# Fitting a minibinder to xylanase Z

Let's begin with an arginine. It sits on a helix of our target, the bacterial enzyme endo-1,4-beta-xylanase Z, among several other arginines, and it meets our 77-residue helical binder near the turn between the binder's first two helices. Nothing here is measured: every structure and every effect on binding comes from a prediction model.

Here is the target: MPKSWLWLPLITLAIPNLLLAQSSQVQDVVTMQSDILGGERNYAVYLPPGYDSSKRSYPVLYLLHGSGDDQSGWIQFGEVQHIADQAIANGTATSLVIIMPDGDTGRKGYFNDIRGDWRYEDFFFEELMPHVEMKYRIRQEKRYRAIAGLSMGGGGTLMYALHHPELFSAACPLSASTGPLTLEDAKRRYTRSSRRGDSATESQEPLSDQQIEDYFQQHSAVELVNQLPDDQRESVRWFIDCGDDDFLYEGNSMLHIAMRKKQIPHEYRVREGAHNWTYWRQSLPNVLEFVSQSFHQH

And here is the starting binder: MDEEVQEIIEKLLYEVEGEDEEAEEELRRLFSSFMKAYRAGDYEKAKEILREMLRMFEEFVEDDEKYSKKFREKVEE

That arginine is the target's R189. The binder's first helix lies along target residues F247, H275 and W277, while its second runs past G106 toward D69, D70 and F77. A script picks the swaps, always in binder residues, and builds each variant on the best design so far.

## R39->K

We start on helix 2, where R39 forms salt bridges with the target's D69 and D70, hydrogen-bonds to Q76 and rests against F77. With lysine there, the variant is predicted to perform better than the starting design, so we keep it.

K39 holds both salt bridges, hydrogen-bonds to S72 and lies against Q76 and F77. The charge is unchanged, so perhaps lysine's smaller tip simply fits this acidic patch better.

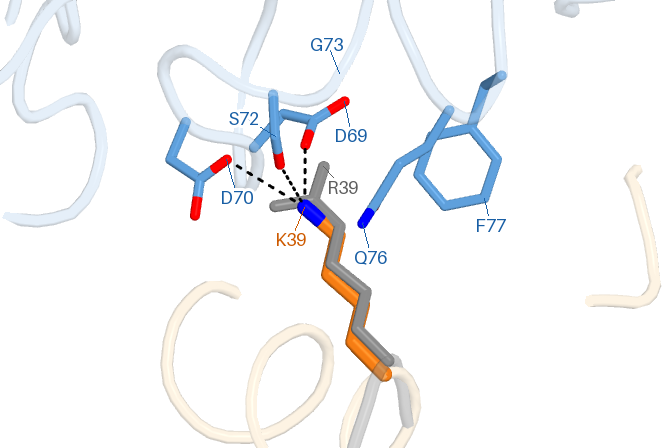
R39->K near target residues D69, D70, S72, Q76 and F77, with the old side chain gray, the new one orange and the target's residues blue. Here and below, any dashes link polar atoms that lie close in one sampled model; the text goes by what most predictions agree on, which may be fewer bonds.

## G18->L

G18, on helix 1, only grazes the target's D185, R188 and R189. Leucine here is likely neutral for binding, and we leave it behind. It grazes the same residues, so the added bulk seems to find nothing to fill.

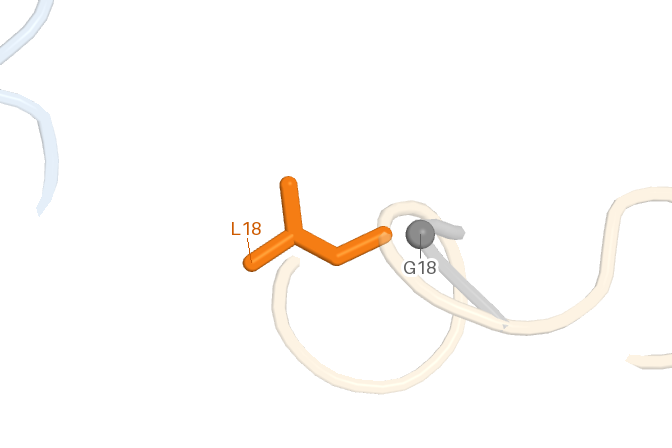
G18->L, with no target residue near enough to draw.

## Y14->D, E19->A, E21->D and E59->S

On helix 1, Y14 lies against the target's F247 and L248, and E19 pairs with R188. On helix 2, E21 pairs with R115 and touches Y190, but sits near the like-charged D113. E59, on helix 3, brushes R196.

The predicted result is a large loss relative to the best design so far. The model cannot place this variant reliably, and we drop it. Putting a charge against a hydrophobic patch at position 14 is a plausible culprit, though no swap is tested alone.

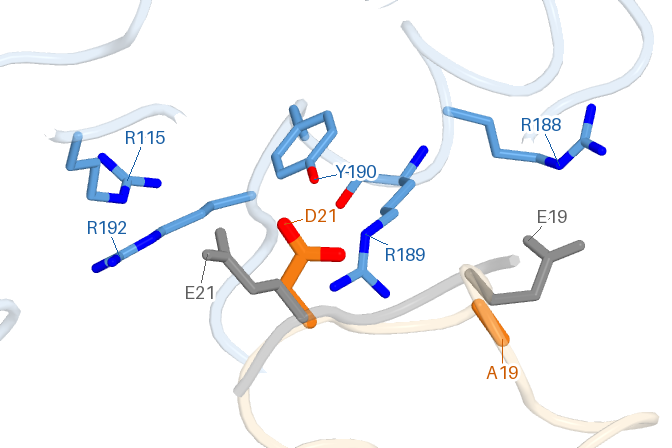
E21->D and E19->A, laid onto the earlier design's pose, near target residues R115, R188, R189, Y190 and R192.

## K11->Y, E19->A, K39->R and E59->K

K11, on helix 1, leans on the target's F247. E19 pairs with R188, K39 with D69 and D70, and E59 brushes R196. The prediction is a loss of affinity, so these swaps go no further.

Y11 still meets F247, but A19 gives up its salt bridge, K59 brings positive charge near R196, and R39 undoes our earlier gain. Any of those could contribute.

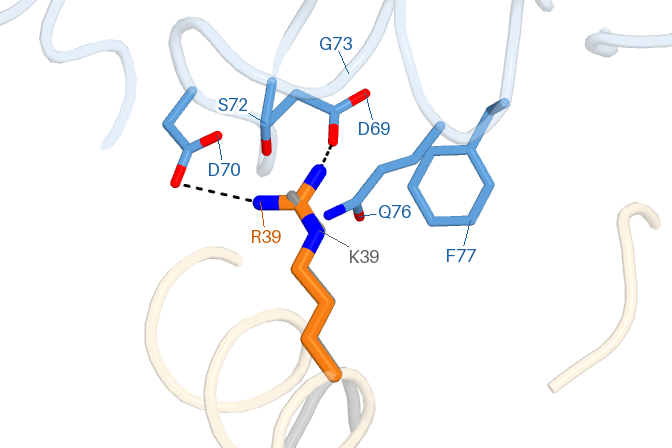
K39->R near target residues D69, D70, S72, Q76 and F77.

## E17->D and D20->I

E17, on helix 1, makes a backbone hydrogen bond to the target's R189. D20, in the following loop, skims S193 and R195. This variant is predicted to perform far worse than the best design so far, and we discard it.

There is no trustworthy pose to inspect. Aspartate is poor in helices and isoleucine is awkward in many turns, so either might disturb this corner.

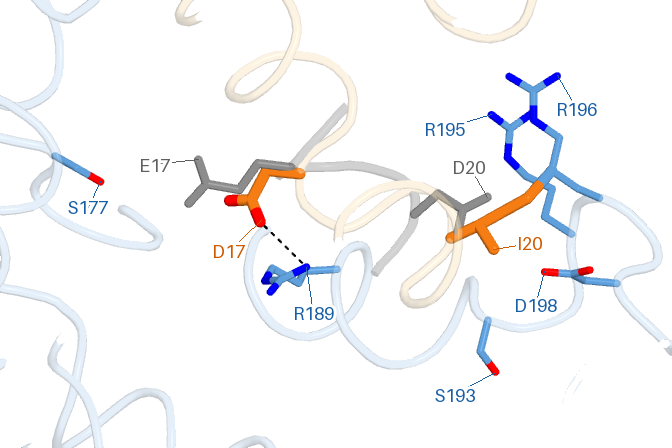
D20->I and E17->D near target residues S177, R189, S193, R195 and R196.

## E17->S

Take E17 again, with its backbone bond to the target's R189. Serine is likely neutral for binding, and the best design so far stays. S17 makes the same kind of bond, which suggests the glutamate side chain is dispensable.

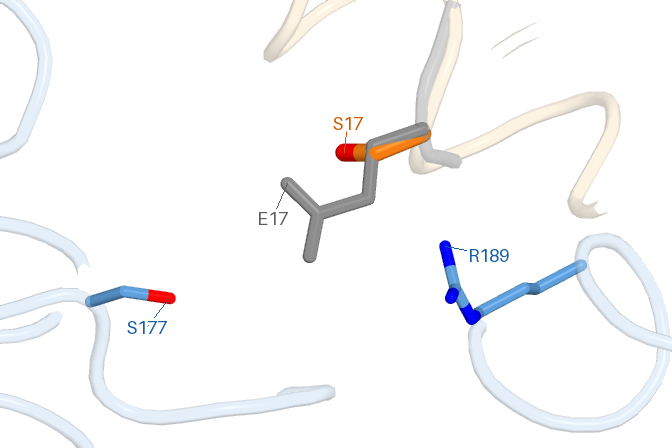
E17->S near target residues S177 and R189.

## E25->K

E25, on helix 2, forms a salt bridge with the target's K108. Reverse its charge, and the predicted result is a loss of binding, so glutamate stays.

K25 merely brushes G106. Contacts shift at the binder's E17 and E21 too, but the simplest reading is that K108 wants an acidic partner.

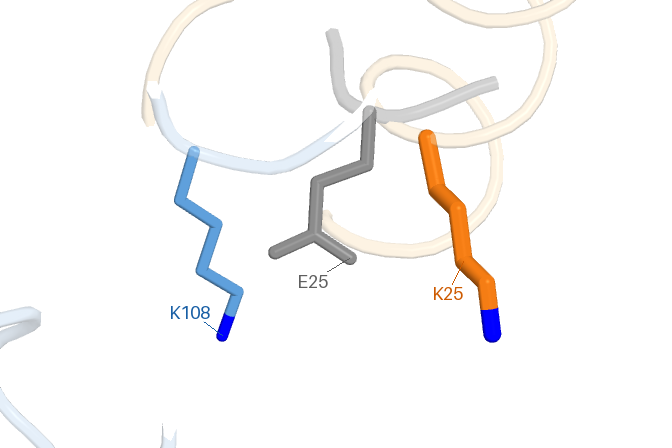
E25->K near the target's K108.

## K11->F and E21->Y

K11 leans on the target's F247. E21 pairs with R115 and touches Y190, with its negative charge close to D113. The prediction is a gain of affinity, and both swaps carry forward.

F11 keeps the F247 contact. Y21 gives up the salt bridge but hydrogen-bonds to D113, lies against R189 and Y190, and bonds backbone to backbone with R189. Turning a repulsion into a hydrogen bond is an attractive explanation, although this variant cannot separate the two swaps.

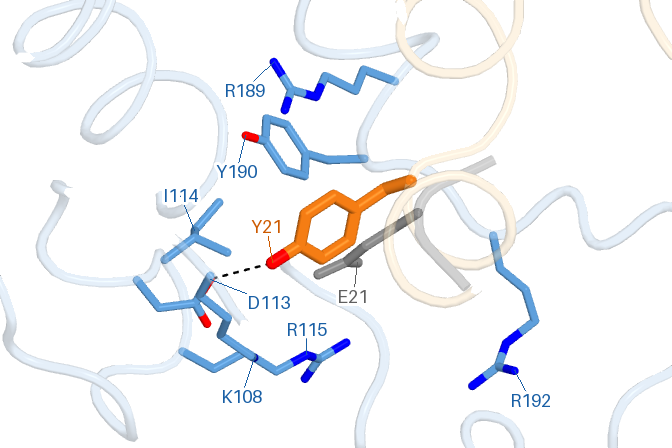
E21->Y among target residues D113, I114, R115, R189 and Y190.

## F11->H and F60->A

F11 rests on the target's F247, and F60, on helix 3, rests on R195. This variant is predicted to bind less well than the best design so far, and we set it aside.

H11 still touches F247, while A60 makes a backbone hydrogen bond to R195. The binder's E26 and E59 lose salt bridges to R196, though other contacts appear. Weaker packing from the smaller side chains may be the cost.

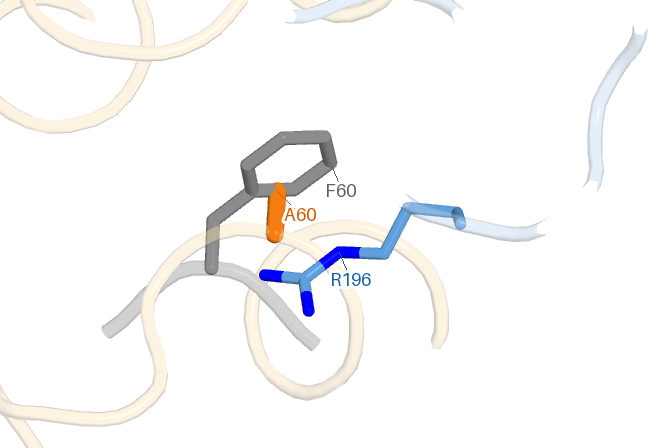
F60->A near the target's R196, with the old binder laid onto the new pose.

## E3->L, E10->D, E22->N and R28->M

On helix 1, E3 touches the target's W277, hydrogen-bonds to T278 and pairs with R281, while E10 hydrogen-bonds to S151 and H275. On helix 2, E22 pairs with R192 and R28 lies against G106.

Together these swaps are likely to be highly detrimental to binding, and none is kept. No dependable pose emerges. Leucine cannot reproduce E3's polar bonds, aspartate shortens E10's reach and asparagine removes E22's charge, so the damage may be shared.

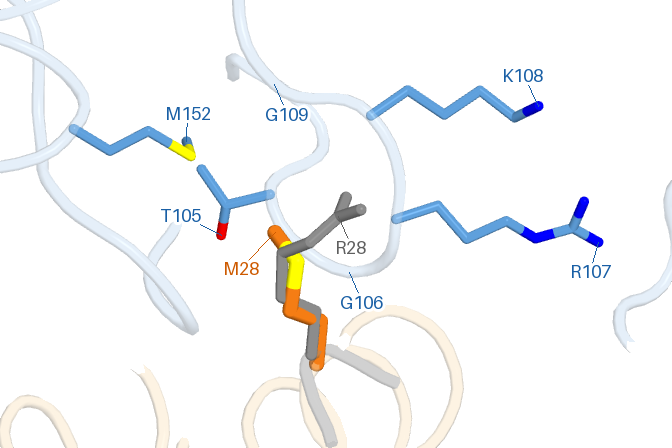
R28->M near target residues T105, G106, R107 and M152.

## E10->N, R28->N, F31->Y and K39->Y

E10 bonds to the target's S151 and H275, and R28 touches G106. F31, on helix 2, covers S67 and G68, and K39 pairs with D69 and D70.

The computed result is a large loss against the best design so far, so we move on. The binder's placement is again uncertain. Removing the charges at 10 and 39 may weaken both helices' hold at once.

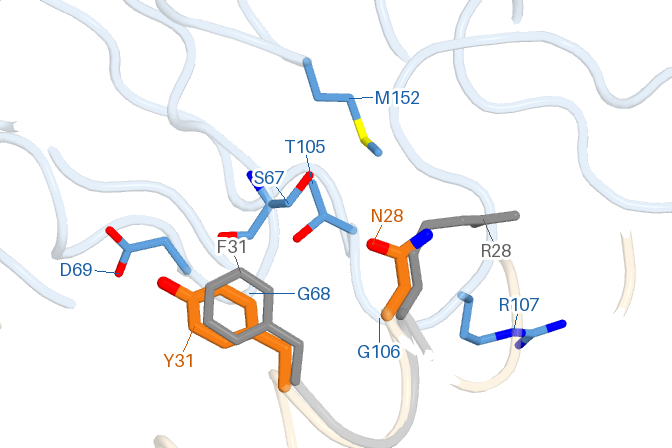
R28->N and F31->Y, laid onto the earlier design's pose, near target residues S67, G68, G106 and M152.

## R28->K, R29->P, F31->Y and F60->Y

R28 touches the target's G106, and R29 bonds to it backbone to backbone. F31 covers S67 and G68, and F60 rests on R195. The prediction is a loss of affinity, and we keep none of these.

K28 and Y31 preserve their contacts, and Y60 hydrogen-bonds to R195 and R196. But P29 loses the bond to G106, and the binder's E10 loses its bond to S151. Proline may distort helix 2, though it isn't tested alone.

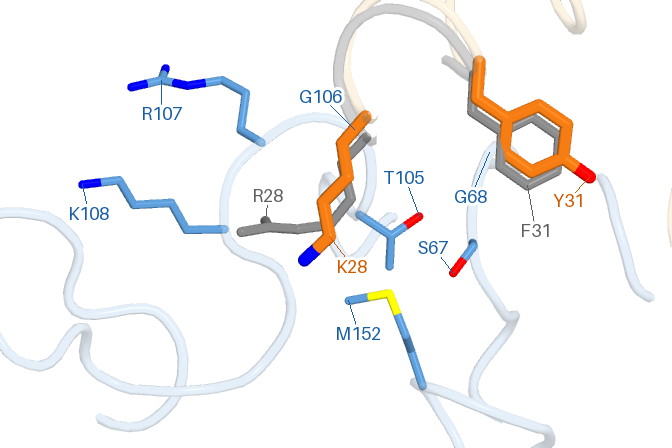
R28->K and F31->Y near target residues S67, G68, G106 and M152.

## E17->S in the Y21 background

In the best design so far, E17 now forms a salt bridge with the target's R189. With serine, the variant is predicted to perform about equally, so we don't adopt it. S17 makes a backbone hydrogen bond to R189 instead, apparently an even trade.

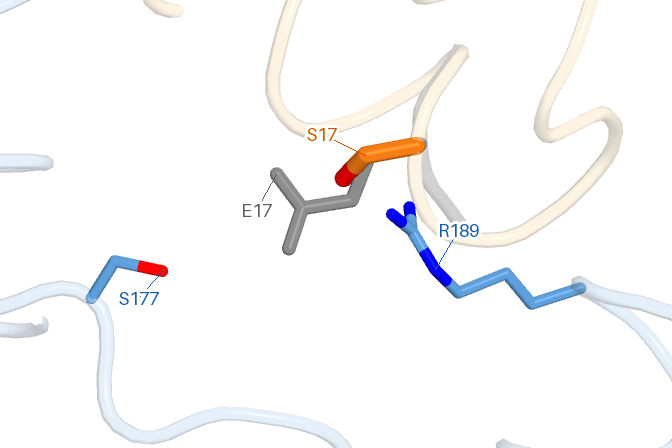
E17->S beside target residues S177 and R189.

## F11->K, E17->S, G18->Q and R55->P

F11 rests on the target's F247, E17 pairs with R189, and G18 makes a backbone hydrogen bond to R188. R55, on helix 3, has no lasting target contact. This set is likely beneficial for binding, and we keep it all.

K11 touches F247, S17 bonds to R189 through backbone, Q18 only grazes D185, R188 and R189, and P55 stays clear. The binder's E19 gains packing against R188, but the contacts don't really explain the improvement, and no single swap earns the credit.

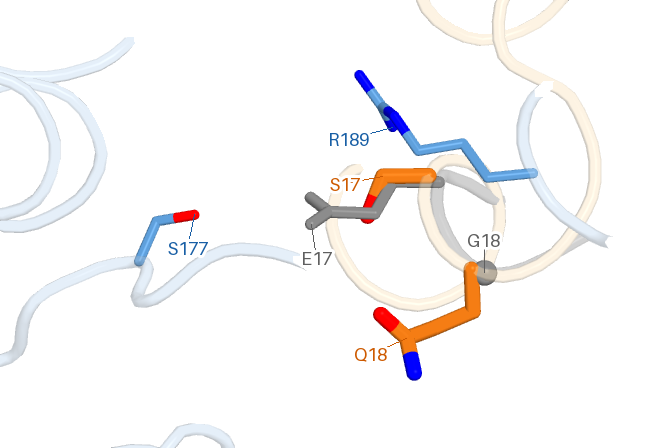
G18->Q and E17->S near target residues S177 and R189.

## What this target wants

That variant is our overall best. It carries E17->S, G18->Q, E21->Y, R39->K and R55->P, with position 11 back to lysine. Its interface is modelled confidently, and it is predicted to bind far better than the start.

Here is its sequence: MDEEVQEIIEKLLYEVSQEDYEAEEELRRLFSSFMKAYKAGDYEKAKEILREMLPMFEEFVEDDEKYSKKFREKVEE

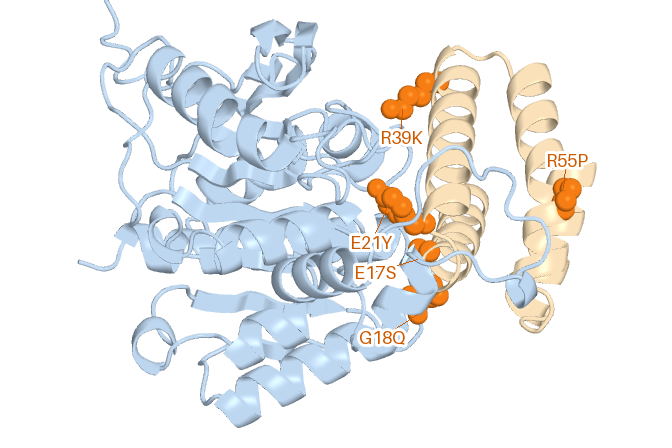
The whole final complex, with the target pale blue, the binder pale orange and the side chains that differ from the start as orange spheres.

So what do the predictions favor? On binder helix 1, they keep glutamate at 3 for the target's T278 and R281, glutamate at 10 for S151 and H275, and tyrosine at 14 against F247 and L248, though these are only ever changed in groups. Positions 11, 17 and 18 look more forgiving.

Around the turn, they favor acids at binder positions 19, 22 and 24, facing the target's R188, R192 and R189, and a tyrosine at 21 that can both pack and bond to D113. Along helix 2, R28 lies against the target's G106, while F31 and M35 offer hydrophobic cover near G68. The clearest preferences, each from a single swap, are glutamate over lysine at 25, facing K108, and lysine over arginine at 39, facing D69 and D70.

The predictions argue against placing positive charge opposite the target's basic residues. More tentatively, they discourage shortening or neutralizing the binder's polar anchors, putting a charge at 14, or putting proline at 29, where helix 2 meets the target.